# Substitutions in a nanobody against the ATP synthase epsilon chain

The target is the ATP synthase epsilon chain from Actinomycetes.

Target sequence: MAALHVELVSAERQVWAGGASRLSVRTVEGELGVMPGHEPLLAVLADGEVRITATEGESLTAVVSGGFVSVDHDRAVVVAEDVDVQGAAGSASR

Starting nanobody, numbered sequentially along the chain: QLQLVESGGGLVQAGGSMRLSCAASGFTIDLYVGWHRQAPGKQRELVAKIVLGRTSYDDSVKGRFTISRDNTKNTVYLQMNSLKVEDTAVYYCAAVGVGGTSANFYWGQGTQVTVSS

Structure prediction before any mutation:
Amino acid sequence: MAALHVELVSAERQVWAGGASRLSVRTVEGELGVMPGHEPLLAVLADGEVRITATEGESLTAVVSGGFVSVDHDRAVVVAEDVDVQGAAGSASR
Amino acid sequence: QLQLVESGGGLVQAGGSMRLSCAASGFTIDLYVGWHRQAPGKQRELVAKIVLGRTSYDDSVKGRFTISRDNTKNTVYLQMNSLKVEDTAVYYCAAVGVGGTSANFYWGQGTQVTVSS
């Protein structure tokens, strides 16, 4: 499996963790797509959508605010103060 | 092993000043650190944060509170000036650790700040 390991963490809990082929986020510098092999990066998130395309299991779309993304050696950590999950298992309210 | 410990809370008269401290052990404060507060019967709210070096404050505390950190001591501070009765709350330190096998938000136990009129 191509392996970007993604964690989406809110102030309250770990919202999602697993293997992904792609992570899309909106940063204050613009939209960013991350796949396996991406160069190291740290960026402040703009309020907006996070999309995780899972290699197995359920993919995730969420609206986030107040955070950052860290990518290093195929590990991507998305940290946000608020996360509003859009239609994954255990869907949160809108 | 991994923990944040707040200190510096207590009773203060309105108009006074107080400095809160939050020391981390088991991980390095780096990417995210913030102060939140929860008054009785209210939801926890952000007070101030540093995210990747970018400082921001809730409008209710701008000009009165200052967040800072000392990387040599792995500690974050909240300097609170011109305190008001409405600042009465339990103040919590939060930080994010991305080391080890998973990322986590870490919270301290909280320190009570009481502002008397």

All structures and binding effects described here are computed, and experiments might show something different.

## Gly99 to Ser

Gly99, in the nanobody's CDR3 loop, only grazes the target's Arg75. With serine in its place, computed binding goes down, and the starting design remains the parent. The candidate cannot be placed reliably on the target. The loop may need a backbone conformation that glycine adopts more easily.

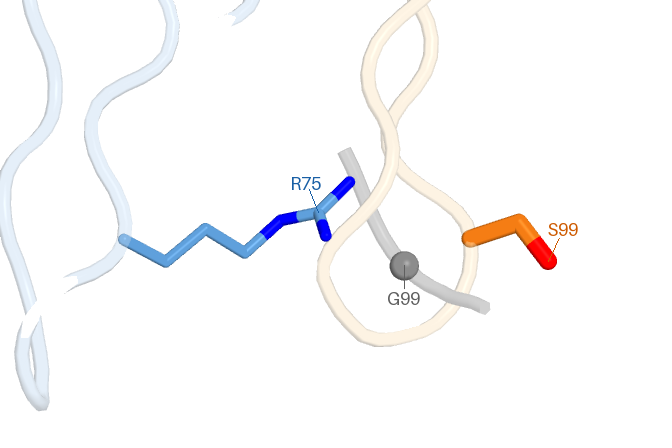
Gly99 to Ser near target Arg75, with the old residue in gray, the new in orange and the target's in blue. Dashes in these pictures mark polar contacts in a single prediction; the description keeps to bonds found in a majority of the models.

## Val96 to Ile and Ala103 to His

In CDR3, Val96 rests on target Phe68 and Val79, while Ala103 touches target Val77 and makes a backbone hydrogen bond to Glu7. The predicted effect is strongly negative, and the pair is dropped. No dependable binding geometry emerges. Either larger side chain could crowd the target's strands.

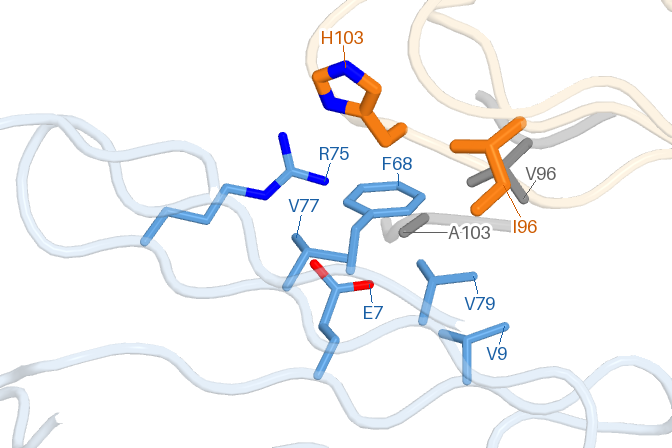
Val96 to Ile and Ala103 to His, overlaid on the parent's pose, with target Glu7, Phe68, Val77 and Val79.

## Ile29 to Leu and Asn104 to Ala

Ile29 in CDR1 has no persistent contact with the target, and Asn104 in CDR3 only brushes its Val9. Computed binding rises sharply, and this candidate becomes the parent.

Neither new residue gains a contact, but the nanobody's Phe105 now lies against target Val9. Removing a polar amide may help CDR3 settle on this nonpolar surface, or leucine may support CDR1 better; their contributions cannot be separated.

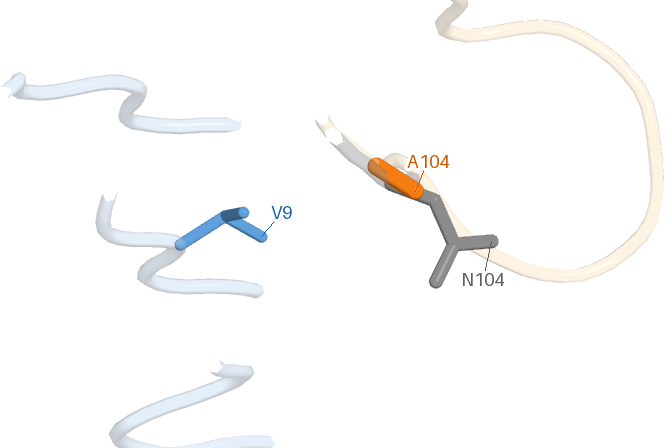
Asn104 to Ala beside target Val9.

## Val96 to Leu

The parent's Val96 sits against target Phe68 and Val79. Leucine is expected to reduce affinity greatly, so valine stays. The modelled complex becomes uncertain. Since both residues are hydrophobic, the likely difficulty is leucine's longer reach in a confined space.

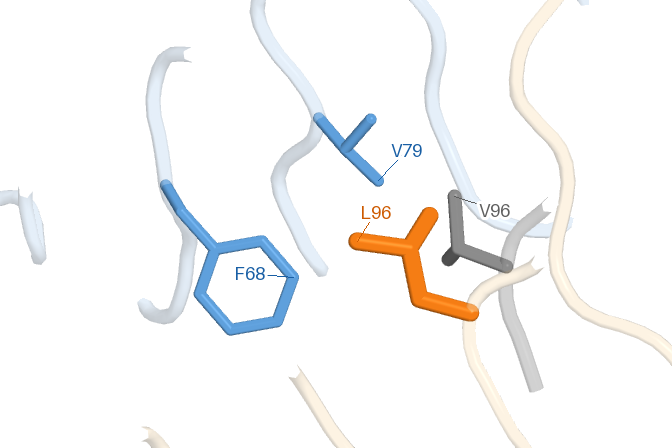
Val96 to Leu with target Phe68 and Val79.

## Tyr32 to Asn and Ala103 to Met

Tyr32 in CDR1 contacts target Phe68 and Glu81, hydrogen-bonding to the latter; Ala103 meets target Glu7 and Val77. The candidate is far inferior by the score and is set aside. Its position on the target is unresolved. Asparagine lacks tyrosine's ring and reach, and methionine may overfill alanine's space, so either could be responsible.

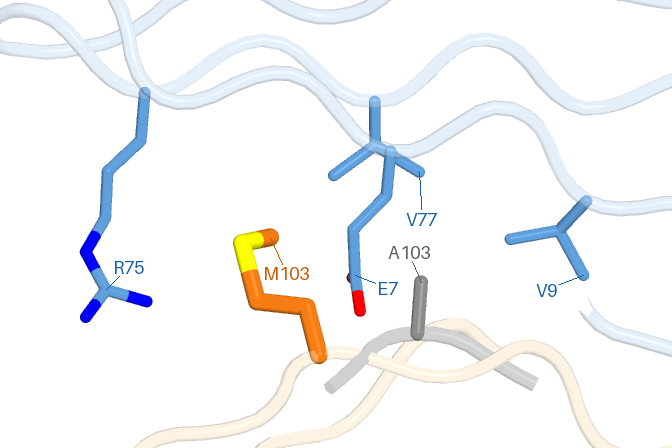
Ala103 to Met among target Glu7, Val9, Arg75 and Val77.

## Leu52 to Phe and Thr101 to Glu

Leu52 in CDR2 covers target Leu42, Ala43, Val44 and Phe68, while Thr101 in CDR3 skims target Glu7 and Arg75. Computed binding falls steeply, and the parent stands.

Both replacements keep the same neighbors, but nanobody Leu46 loses contact with target Glu81, as does nanobody Val98 with target Phe68. The bulky ring may shift the binder, or the new carboxylate may be repelled by Glu7.

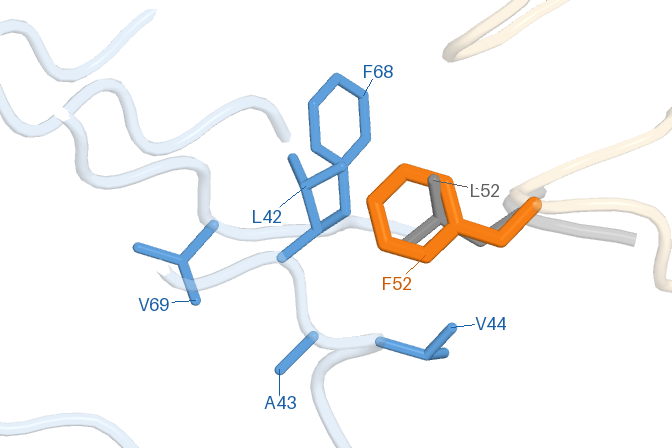
Leu52 to Phe against target Leu42, Ala43, Val44 and Phe68.

## Gly97 to His

Gly97 in CDR3 makes no lasting contact with the target. Histidine has a positive predicted effect and is carried forward.

It makes no lasting contact either, but the backbone hydrogen bond to target Arg75 moves from nanobody Val98 to Gly99, and nanobody Phe105 leaves target Val9. This suggests an indirect benefit through the shape of the loop.

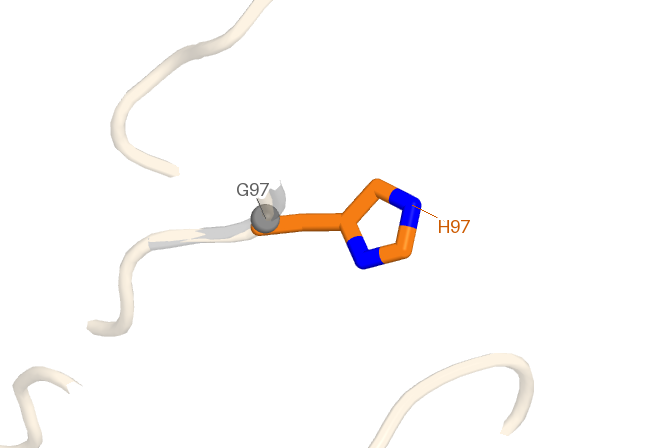
Gly97 to His, with no target residue near enough to be drawn.

## Gly100 to Pro

Gly100 in CDR3 lies just within reach of target Arg75. Proline is expected to enhance affinity and joins the parent.

Its backbone now hydrogen-bonds to Arg75, and the nanobody's Arg54 gains contact with target Val44. Proline's ring restricts backbone rotation, which may hold the loop ready to accept that bond.

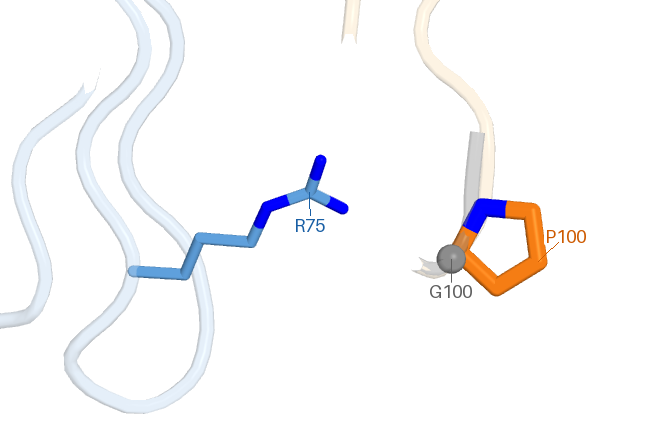
Gly100 to Pro beside target Arg75.

## Gly99 to Glu

The parent's Gly99 now forms a backbone hydrogen bond to target Arg75. Glutamate lowers computed binding and is not kept. The bond survives, so the contacts do not explain the loss. Together with the serine result, it suggests a conformational preference for glycine.

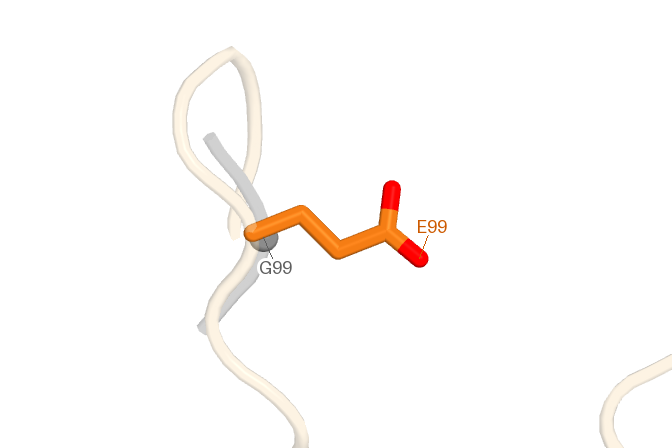
Gly99 to Glu, with no target residue close enough to appear.

## Val51 to Leu

Val51 in CDR2 leans on target Phe68. Predicted binding is essentially unchanged with leucine, and the parent keeps valine. The longer side chain also reaches target Val44 and Gly67, but nanobody Tyr32 loses its packing against Phe68. Gain and loss may cancel.

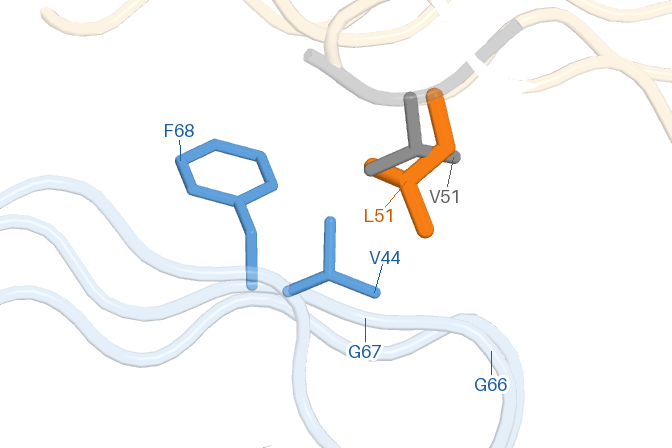
Val51 to Leu with target Val44, Gly66, Gly67 and Phe68.

## Ser102 to Thr

Ser102 in CDR3 has only marginal contact with target Glu7 and Arg75. The candidate is about level with the parent by the score and does not replace it. Threonine touches the same residues just as lightly, so its extra methyl group probably finds little to bury.

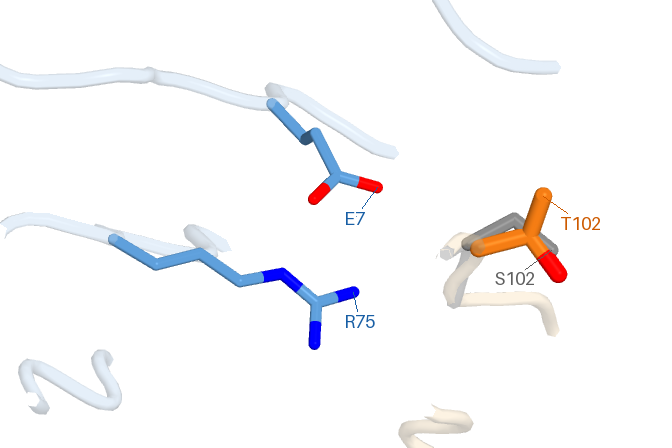
Ser102 to Thr near target Glu7 and Arg75.

## Ala103 to Leu

The backbone of nanobody Ala103 hydrogen-bonds to target Glu7. Leucine has a large negative predicted effect and is rejected. As in the candidates carrying histidine or methionine here, no reliable complex results. This single substitution suggests that the backbone approaches the target too closely to leave room for a large side chain.

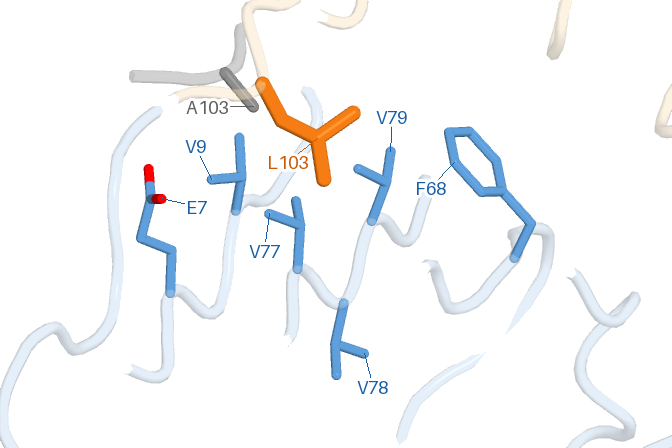
Ala103 to Leu, overlaid on the parent's pose, with target Glu7, Val9, Phe68, Val77 and Val79.

## Leu31 to Asn and Leu52 to Asn

Leu31 in CDR1 and Leu52 in CDR2 share target Leu42 and Phe68, and Leu52 also covers Ala43 and Val44. Computed binding goes down, so both leucines stay.

Asn31 keeps its partners, whereas Asn52 retains only Leu42, and nanobody Val51 picks up target Val44. Polar amides probably suit this hydrophobic patch poorly, with the lost contacts pointing toward position 52.

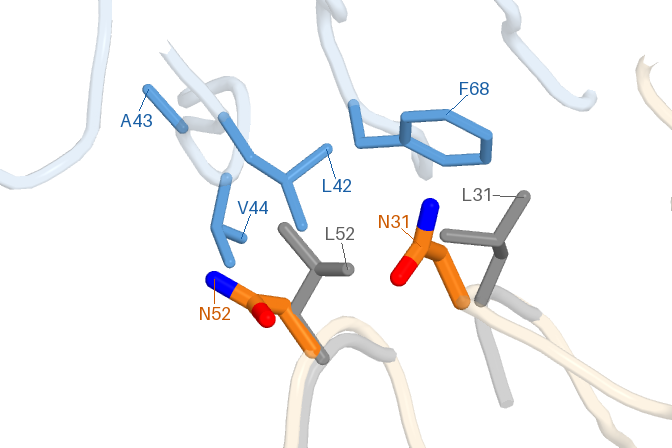
Leu31 to Asn and Leu52 to Asn over target Leu42, Ala43, Val44 and Phe68.

## Ser102 to Arg and Phe105 to Tyr

In CDR3, Ser102 brushes target Glu7 and Arg75, while Phe105 nestles among target Ser10, Ala11, Val79, Ala80 and Glu81. The pair is expected to reduce affinity and is discarded.

Arg102 remains peripheral, and nanobody Ala103 regains target Val77. Tyr105 hydrogen-bonds to the Ala80 backbone but gives up packing against Ala80 and Glu81. That may be a poor trade, although arginine could also contribute.

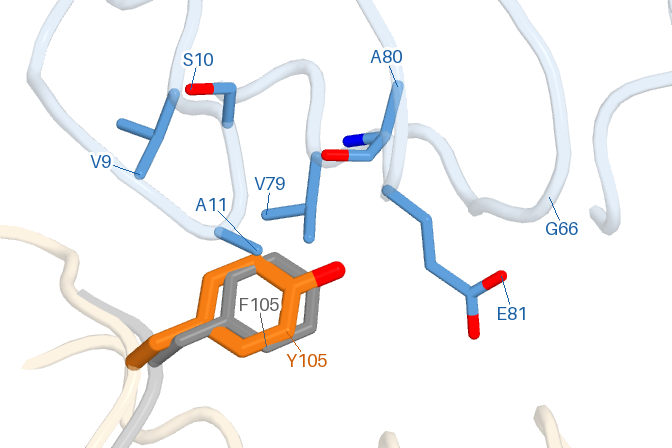
Phe105 to Tyr among target Ser10, Ala11, Val79, Ala80 and Glu81.

## Val98 to Phe

Val98 in CDR3 lies against target Phe68 and Val77. The phenylalanine candidate is inferior by the score, leaving the parent in place. The ring additionally reaches target Ser70, but nanobody Arg54 and Val96 lose hold of target Val44 and Phe68, respectively. Its bulk seems to disturb packing elsewhere.

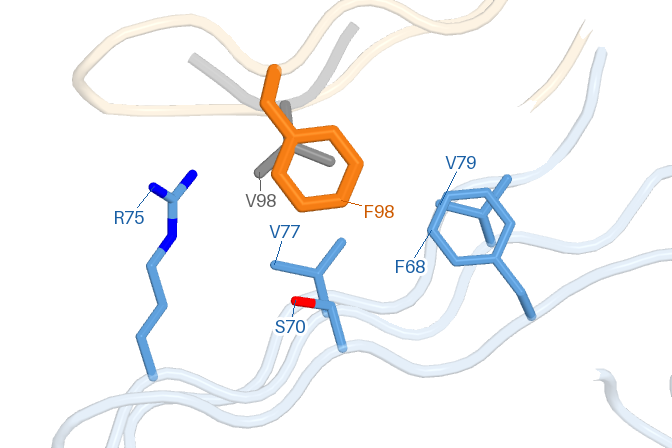
Val98 to Phe with target Phe68, Ser70 and Val77.

## Leu31 to Asn and Val98 to Ile

Nanobody Leu31 touches target Leu42 and Phe68, and Val98 touches target Phe68 and Val77. Computed binding hardly moves, and neither substitution is adopted.

Ile98 preserves valine's contacts, while Asn31 keeps only Phe68. Both may be tolerated, which would implicate position 52 in the earlier asparagine pair, or their effects may offset each other.

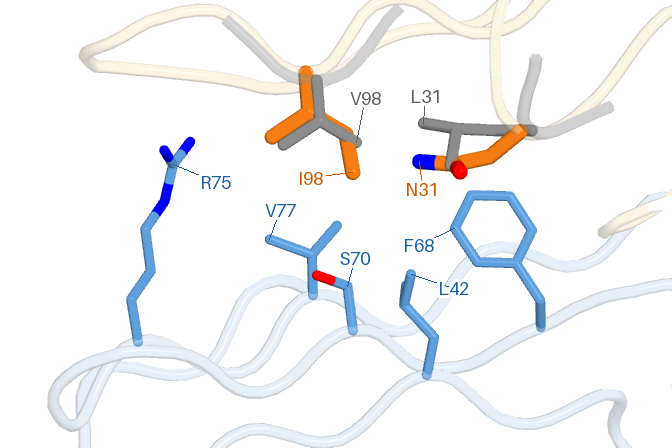
Leu31 to Asn and Val98 to Ile near target Leu42, Phe68 and Val77.

## Val96 to Ile

Nanobody Val96, still against target Phe68 and Val79, now changes to isoleucine alone. The predicted effect is strongly negative, and valine is retained.

Isoleucine keeps both partners, but nanobody Tyr32 parts from target Phe68, and nanobody Val98 from target Val77. As with leucine, one added carbon appears to be more than the site accommodates.

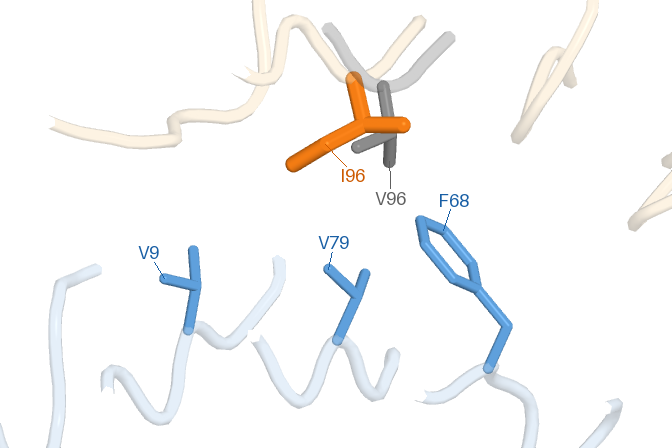
Val96 to Ile with target Val9, Phe68 and Val79.

## The resulting design and the target's preferences

The best design combines Ile29 to Leu, Gly97 to His, Gly100 to Pro and Asn104 to Ala. Its computed binding is far above that of the start, and its interface is predicted with confidence.

Final sequence: QLQLVESGGGLVQAGGSMRLSCAASGFTLDLYVGWHRQAPGKQRELVAKIVLGRTSYDDSVKGRFTISRDNTKNTVYLQMNSLKVEDTAVYYCAAVHVGPTSAAFYWGQGTQVTVSS

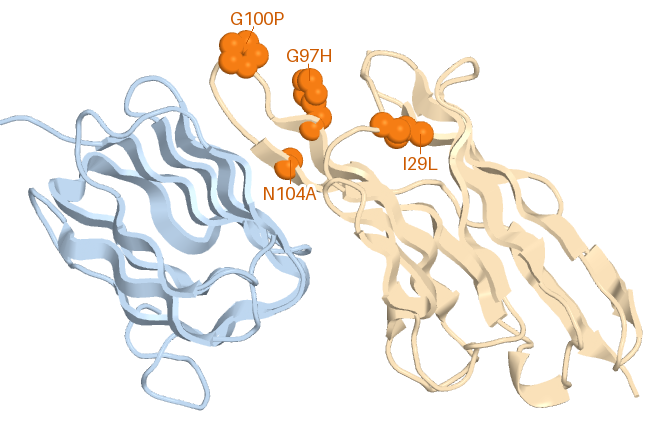
The whole complex, with the target in pale blue, the nanobody in pale orange and the substituted side chains as orange spheres.

The predictions favor a closely fitted hydrophobic surface around the target's Phe68, supplied by nanobody Leu31, Tyr32, Val51, Leu52, Val96 and Val98. Position 96 prefers valine, and 98 a modest aliphatic side chain, while 51 and perhaps 31 allow some latitude. Leucine at 52 and phenylalanine at 105 also appear preferred, though only paired substitutions support this.

Polar contacts border this surface in the model. Nanobody Tyr32 forms a hydrogen bond and Lys49 a salt bridge to target Glu81, while the CDR3 backbone bonds to target Arg75 and Glu7. That loop fares best with histidine at 97, glycine at 99, proline at 100 and alanine at 103.

The predictions argue against extra bulk at nanobody positions 96 and 103, an aromatic ring at 98 and replacement of Gly99. They favor preserving the packed core and adjusting nearby loop residues that have little direct contact with the target.